Tuning an antibody Fv against a Chloroflexota polysaccharide biosynthesis protein

The target, a polysaccharide biosynthesis protein from Chloroflexota or possibly one domain of it: MTEGKELRVLVILGEGGHTVEMIRLVDLLGPVYRYAYVVVKEESLSEQKIRIPGPIYRINRPQWKVEPRWKVALRYVRLTWQSMWILARARPQVILQSGPGLAVPLSLLGKLLGARVIYVENGARVRHPSLTGRIMYRFADLFFVQWPELQEHVFPNAIYAGMLHGGLGSSEKGDGA

The starting Fv, with its heavy chain (HC) and light chain (LC) each numbered sequentially: VH: QVQLVQSGAEVKKPGASVKVSCKASGYNIMFAATHWVRQAPGQGLEWIGKIDPLFDDIHFNQKFEDRATLTVDRSTSTVYMELSSLRSEDTAVYYCAKFEGGGLDYWGQGTTVTVSS VL: DIQMTQSPSSLSASVGDRVTITCRTSGNVYGYLAWYQQKPGKAPKLLIYNANTLADAVPSRFSGSGSGTDYTLTISSLQPEDFATYYCQHYLGARPTFGGGTKVEIK

Structure prediction before any mutation:
Amino acid sequence: MTEGKELRVLVILGEGGHTVEMIRLVDLLGPVYRYAYVVVKEESLSEQKIRIPGPIYRINRPQWKVEPRWKVALRYVRLTWQSMWILARARPQVILQSGPGLAVPLSLLGKLLGARVIYVENGARVRHPSLTGRIMYRFADLFFVQWPELQEHVFPNAIYAGMLHGGLGSSEKGDGA
Amino acid sequence: QVQLVQSGAEVKKPGASVKVSCKASGYNIMFAATHWVRQAPGQGLEWIGKIDPLFDDIHFNQKFEDRATLTVDRSTSTVYMELSSLRSEDTAVYYCAKFEGGGLDYWGQGTTVTVSS
Amino acid sequence: DIQMTQSPSSLSASVGDRVTITCRTSGNVYGYLAWYQQKPGKAPKLLIYNANTLADAVPSRFSGSGSGTDYTLTISSLQPEDFATYYCQHYLGARPTFGGGTKVEIK
Repeated sequence: MTEGKELRVLVILGEGGHTVEMIRLVDLLGPVYRYAYVVVKEESLSEQKIRIPGPIYRINRPQWKVEPRWKVALRYVRLTWQSMWILARARPQVILQSGPGLAVPLSLLGKLLGARVIYVENGARVRHPSLTGRIMYRFADLFFVQWPELQEHVFPNAIYAGMLHGGLGSSEKGDGA
Repeated sequence: QVQLVQSGAEVKKPGASVKVSCKASGYNIMFAATHWVRQAPGQGLEWIGKIDPLFDDIHFNQKFEDRATLTVDRSTSTVYMELSSLRSEDTAVYYCAKFEGGGLDYWGQGTTVTVSS
Repeated sequence: DIQMTQSPSSLSASVGDRVTITCRTSGNVYGYLAWYQQKPGKAPKLLIYNANTLADAVPSRFSGSGSGTDYTLTISSLQPEDFATYYCQHYLGARPTFGGGTKVEIK
């Protein structure tokens, strides 16, 4: 009915494989949406893979060491503050992510502010869910898995999506290389 | 491998509606937008609209906004295009096509819709 | 919406000729432009995407160029199977549009 206004999509680029999968998905969607990206300050390679341009926001992950719990709590306070700042700036209508766990506060706060949260469990997770996946299963508006074993045995309400990397039959045999 | 198979030809009267199906195989329709394009006899390609099921996002050419509807059925991997209030100028071949990465890389075979009194 | 002006609307050429088709957009499409070939009774076939990238299994005699609002499809040496209608399309934003088409006919 109304003129289409481009959705504001916030894409959380995690680390390594999360980034590759999210960039692949953004490329498949195409230059239709107003994308913004969240990158982890401790990893610089993810932003080099972005092909469809948009604003880049940076967050720190809580680093997990043998540390006093008050320092860990302070890092989560910082993460929450960074997440609130990003949401105020980006004003996303959709949050697209596959992890890692630092994406959880951003996603939950975004959902409270009215954004749809779309989560895709990482393709490396064939039979065993990620911790982020277990959390986001309860809260994501759309929850995708790339392997049917996860849908059948762990996440019965998930949407089995197939592999993001496209599927010759041999690639669906769970090649763990 | 990737294949889009459309429903058969339709003959309709002015004022009726038509619903064309587009069954996808070889990929997951949730991760690729499906576009609809028509071509009247002797004419060029005209973009009708698209559906992006991942974001539940639908856009139409302004010409069709009041008459066109796009839906997706995930269980059958099928996208539907419905055009209402048909006129003779809606006589055309209707194509569905998959968008991936840089254009419409796979197309259905086309569905001929003829509107005549 | 971005309007597409494709020229010429038709042309006649001989096998071996160099053929150039242009597509002008009403606004910058940032290289998000595709070219399609369509033969009578068939669905269109993607030739070029992102302005200058050949799609799979497309002969190297096809090439794309341009930026901003001006884009060009070139066939370096026309072959008998290249007599068809060619369309440009932008896919920036919510409403992609097609050019009017260029019919390439044998002389």

Every structure and outcome here is a computed prediction of the interface, and none is a laboratory measurement.

With the starting Fv as the template, what does HC Gly26→Asn do? Predicted binding is essentially unchanged. Neither glycine nor asparagine at this CDR-H1 position makes steady contact with the target, so the added amide has no evident partner. The template stays.

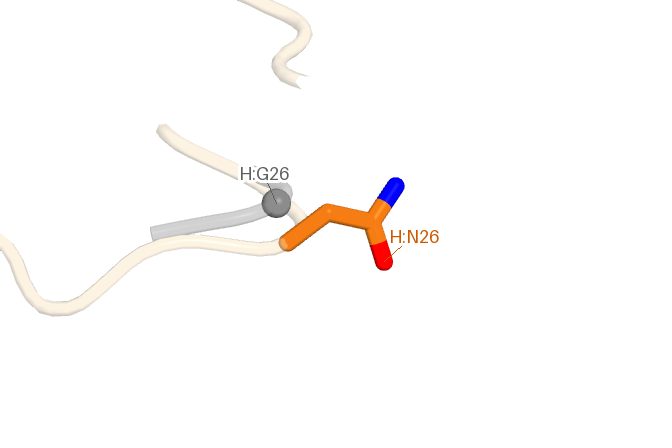
HC Gly26→Asn, with no target residue near enough to draw; close-ups show the old side chain in gray, the new one in orange and target residues in blue. Throughout, dashed lines are the polar contacts of just the one model drawn; the discussion ignores those that don't recur across predictions.

How does a design with HC Phe55→Asn and LC Leu92→Arg fare? Predicted binding is far weaker, with no reliable pose, and both swaps are dropped. In the template, HC Phe55 of CDR-H2 rests against the target's Leu7, Val9, Leu29, Tyr33, Val94 and Ile118, while its backbone hydrogen-bonds to the target's Arg116. LC Leu92 of CDR-L3 only grazes the target's Pro31. A small polar amide is a poor match for such a greasy patch, which makes Asn55 the likelier culprit, although the new arginine may contribute.

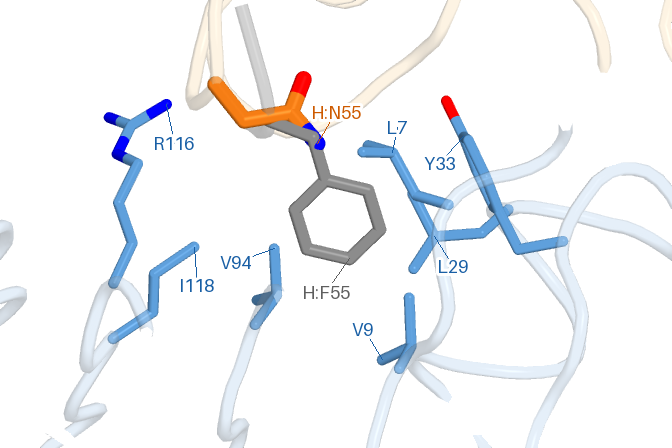
HC Phe55→Asn, laid onto the earlier design's pose, with target Leu7, Val9, Leu29, Tyr33, Val94, Arg116 and Ile118.

What follows from HC Glu100→Tyr in CDR-H3? The design performs about like the template in silico and is not kept. The glutamate forms a salt bridge with the target's Arg24 and leans on its Leu28. Tyrosine retains only the Leu28 contact, while HC Phe55 picks up the target's Leu96. The salt bridge therefore seems dispensable, or else the altered packing makes up for it.

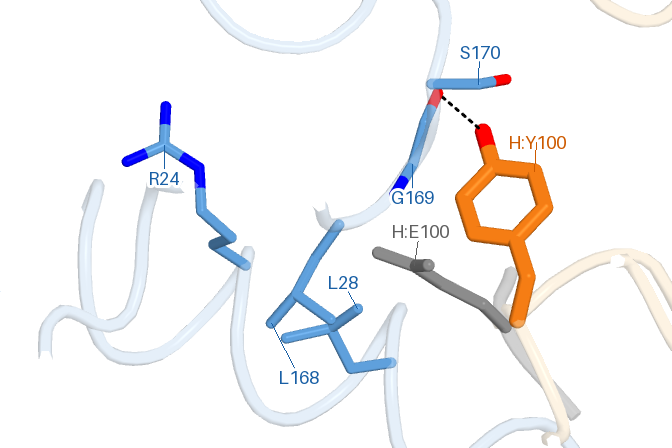
HC Glu100→Tyr with target Arg24, Leu28, Leu168, Gly169 and Ser170.

What happens when HC Phe31→Asn is paired with LC Tyr32→Val? The design underperforms badly in silico and finds no dependable pose, so the template stands. HC Phe31 of CDR-H1 ordinarily sits among the target's Leu25, Phe144, Ala161 and Leu164, and LC Tyr32 of CDR-L1 lies against the target's Pro31. Asparagine offers little to those nonpolar groups, and valine lacks the flat face that suits a proline ring. Either loss, or both, could explain the result.

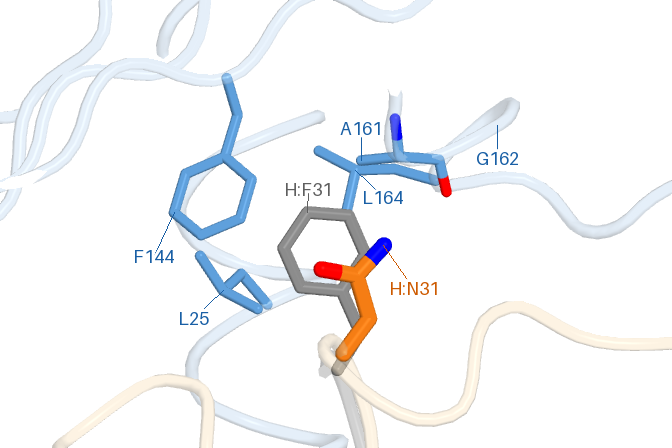
HC Phe31→Asn, laid onto the earlier design's pose, with target Leu25, Phe144, Ala161, Gly162 and Leu164.

How do LC Tyr91→Ser and LC Leu92→Ile, neighbors in CDR-L3, affect the complex? Predicted binding is much weaker, again without a trustworthy pose, and neither swap is retained. LC Tyr91 is another ring set against the target's Pro31, which LC Leu92 only brushes. Shrinking that ring to serine probably matters more than exchanging leucine for its isomer, but this design cannot separate the two.

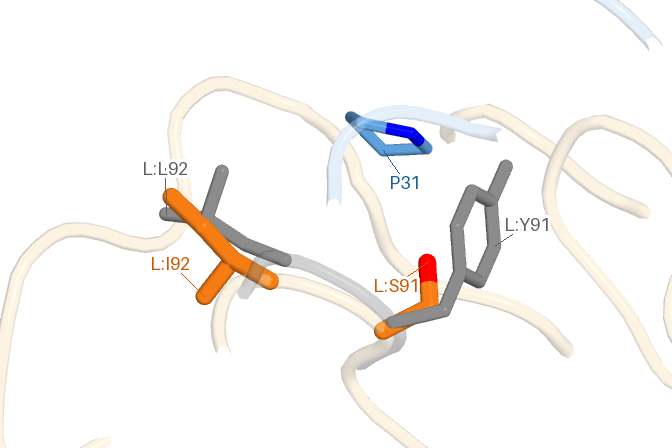
LC Tyr91→Ser and LC Leu92→Ile with target Pro31.

What is the effect of HC Phe31→Trp? Predicted binding is stronger, and this design becomes the template. Tryptophan keeps the phenylalanine's contacts with the target's Leu25, Phe144, Ala161 and Leu164, reaches its Val120 as well, and hydrogen-bonds to the backbone of its Ala161. The larger indole appears to fill the site more fully while supplying an NH donor that phenylalanine lacks. The gain comes even though HC Asn28 loses its own hydrogen bond to that Ala161 backbone and HC Asp52 stops packing against the target's Tyr33.

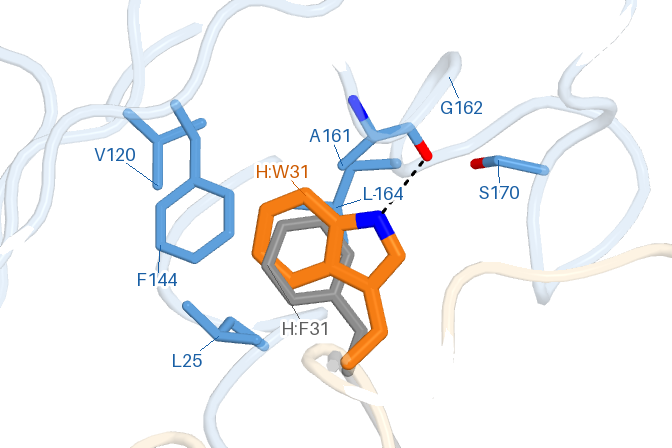
HC Phe31→Trp with target Leu25, Val120, Phe144, Ala161, Gly162, Leu164 and Ser170.

Where do HC Asp52→Thr and HC Phe55→Leu, both in CDR-H2, take this template? The design outperforms it in silico, and both swaps carry forward. Asp52 hydrogen-bonds to the target's Tyr33, whereas Thr52 only skims that residue and the target's Leu29. Leu55 covers less than the phenylalanine, touching the target's Leu29, Tyr33 and Ile118, with a backbone hydrogen bond to its Arg116.

The pose also shifts. HC Asn28 trades a hydrogen bond to the target's Tyr160 backbone for one to Ala161, HC Trp31 gains one to the target's Gly162 backbone, and HC Leu54 leaves the target's Ile118. The thinner contacts at the swapped positions do not explain the improvement. A smaller, less charged loop may let the Fv settle more comfortably, but neither swap can be credited alone.

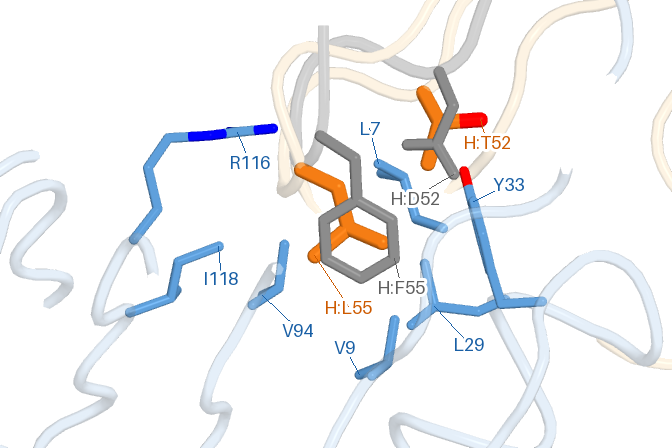
HC Phe55→Leu and HC Asp52→Thr with target Leu7, Val9, Leu29, Tyr33, Val94, Arg116 and Ile118.

What comes of combining HC Lys98→Pro with HC Glu100→Ser in CDR-H3? Stronger binding is predicted, making this the new template. Beforehand, Lys98 has no steady target contact and Glu100 rests on the target's Leu28. Afterward, the pose moves and both Pro98 and Ser100 meet the target's Leu168, in a loop near its C-terminus. HC Tyr27 and framework HC Val2 join them there, with Val2 also touching the target's Gly167. Meanwhile HC Trp31 gives up its hydrogen bond to the target's Gly162, and HC Asp57 parts from the target's Leu7.

Replacing two long, charged side chains with compact neutral ones plausibly makes room for the leucine, and proline may also stiffen CDR-H3. The credit belongs to the pair.

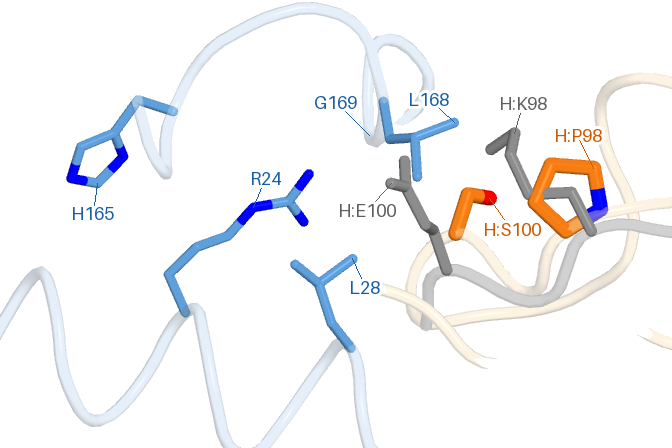
HC Glu100→Ser and HC Lys98→Pro with target Arg24, Leu28, His165, Leu168 and Gly169.

How does the template respond to HC Phe99→Tyr with LC Leu92→Tyr? Predicted binding holds about level, so neither swap is adopted. Either ring at HC position 99, in CDR-H3, lies on the target's Leu28 and Gly30, and LC Tyr92 grazes the target's Pro31 just as the leucine does. The hydroxyl and the added bulk seem to find nothing new to engage.

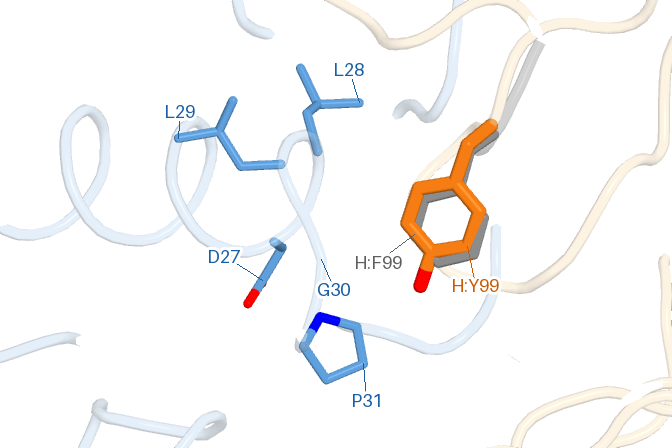
HC Phe99→Tyr with target Asp27, Leu28, Leu29, Gly30 and Pro31.

What does HC Leu55→Asn do by itself? The design underperforms in silico and is set aside. In the current template, the leucine nestles against the target's Leu29, Tyr33 and Val94 and makes a backbone hydrogen bond to its Arg116. Asparagine replaces all this with a hydrogen bond to Tyr33.

CDR-H1 rearranges too. HC Met30 moves from the target's Phe144 to its Ala161, HC Asn28 stops packing on Ala161, HC Trp31 switches its hydrogen bond from the target's Ala161 to Gly162, and HC Tyr27 reaches the target's Gly167. Since leucine and asparagine are similar in size, the result suggests that position 55 needs nonpolar character, in keeping with the earlier Asn55 design.

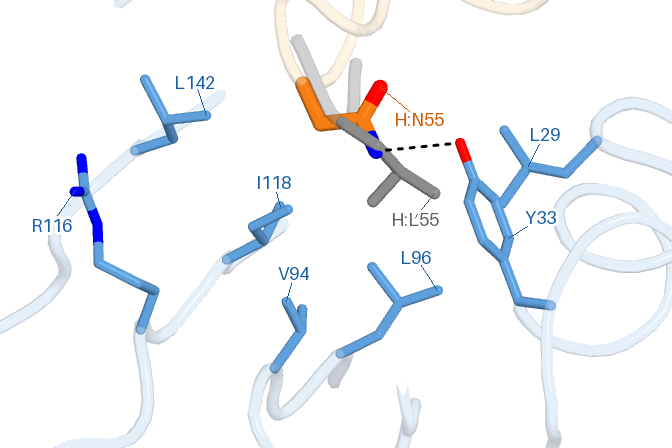
HC Leu55→Asn with target Leu29, Tyr33, Val94, Leu96, Arg116, Ile118 and Leu142.

What about HC Phe99→Tyr on its own? It roughly matches the template in silico and is left out. The ring still covers the target's Leu28 and Gly30, and a new contact between LC Tyr49 and the target's Lys173 brings no evident benefit. The ring, which both residues share, is probably what counts here.

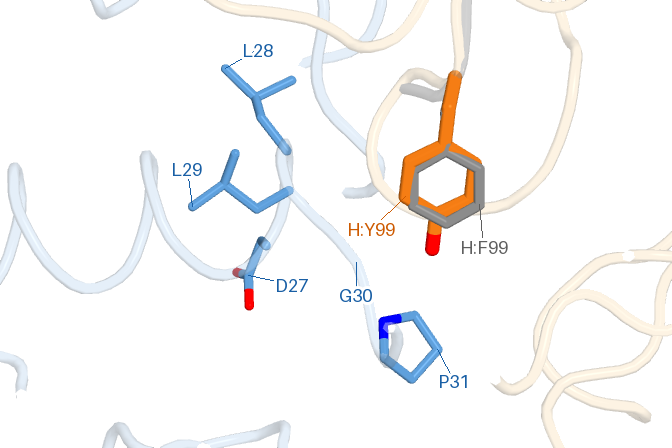
HC Phe99→Tyr with target Asp27, Leu28, Leu29, Gly30 and Pro31.

How does HC Gly26→Tyr compare with the template? Predicted binding is much the same, and the glycine stays. This position now skirts the target's Gly167, but tyrosine gets no more purchase there than glycine, suggesting that the side chain lies outside the interface.

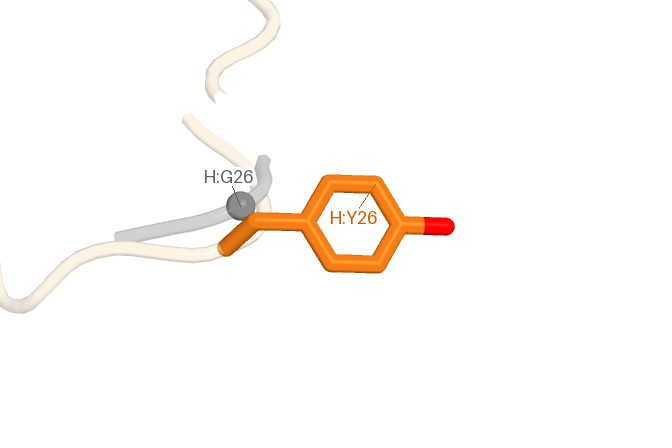
HC Gly26→Tyr, with no target residue close enough to be drawn.

What does HC Gly26→Asn do on the current template? Predicted binding scarcely moves, and the swap is not taken up. Like glycine, asparagine makes only glancing contact with the target's Gly167, so the position appears as indifferent as it is in the starting Fv.

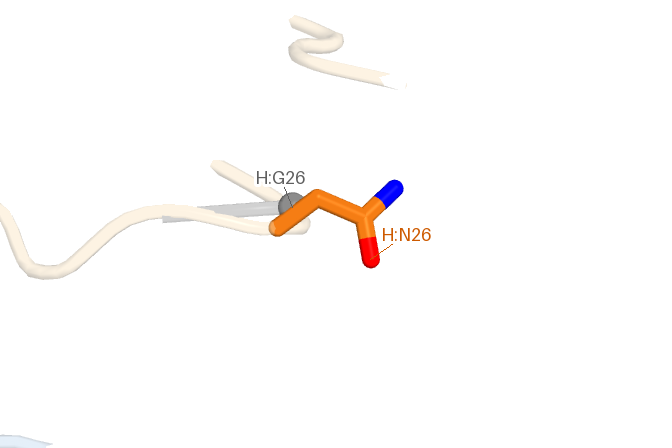
HC Gly26→Asn, with no target residue within drawing range.

What results from HC Thr34→Ile together with HC Phe99→Tyr? The design is on a par with the template in silico and does not replace it. Neither threonine nor isoleucine at position 34 in CDR-H1 holds a steady target contact, and Tyr99 preserves the packing on the target's Leu28 and Gly30. HC Asp57 regains the target's Leu7 without a clear payoff.

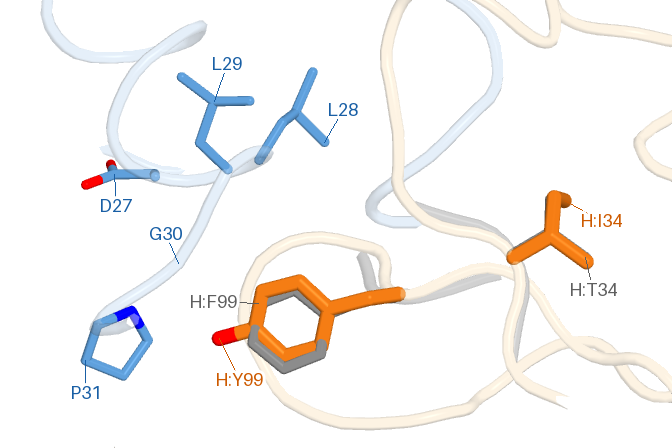
HC Phe99→Tyr and HC Thr34→Ile with target Asp27, Leu28, Leu29, Gly30 and Pro31.

The best design overall carries HC Phe31→Trp, Asp52→Thr, Phe55→Leu, Lys98→Pro and Glu100→Ser, with the LC unchanged. Its interface is modeled with confidence, and its predicted binding is far stronger than that of the starting Fv.

Its sequence is: VH: QVQLVQSGAEVKKPGASVKVSCKASGYNIMWAATHWVRQAPGQGLEWIGKITPLLDDIHFNQKFEDRATLTVDRSTSTVYMELSSLRSEDTAVYYCAPFSGGGLDYWGQGTTVTVSS VL: DIQMTQSPSSLSASVGDRVTITCRTSGNVYGYLAWYQQKPGKAPKLLIYNANTLADAVPSRFSGSGSGTDYTLTISSLQPEDFATYYCQHYLGARPTFGGGTKVEIK

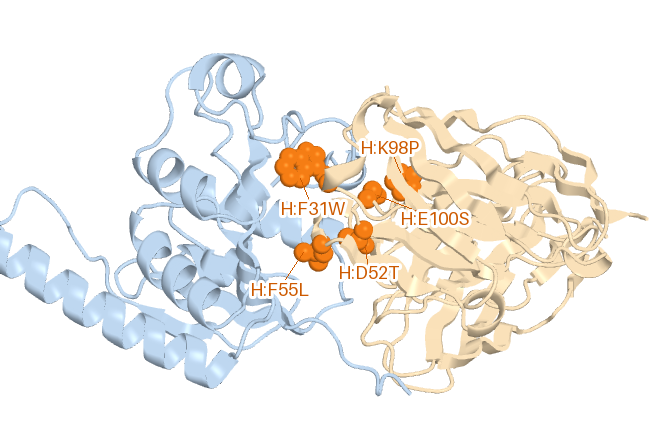
The whole final complex, with the target in pale blue, the binder in pale orange and the side chains that differ from the start as orange spheres.

For this target, the predictions favor mostly nonpolar packing, backed by hydrogen bonds to its backbone. HC position 31 does best with tryptophan, which spans the target's Leu25, Val120, Phe144, Ala161 and Leu164 and bonds to the Ala161 backbone. HC position 55 wants a hydrophobic side chain against the target's Leu29, Tyr33 and Val94; leucine serves well alongside HC Thr52, with the unvaried HC Leu54 covering the adjoining patch. In CDR-H3, the compact, uncharged pair Pro98 and Ser100 helps enclose the target's Leu168, and either phenylalanine or tyrosine suits position 99 over the target's Leu28 and Gly30. LC Tyr32 and Tyr91 are best left aromatic against the target's Pro31, though each is changed only in company with another swap.

The predictions argue against asparagine at HC position 55 and, less conclusively, against small side chains in place of the rings at HC 31, LC 32 and LC 91. They show little reward for the swaps tried at HC 26, HC 34 and LC 92, and no need to preserve the salt bridge to the target's Arg24.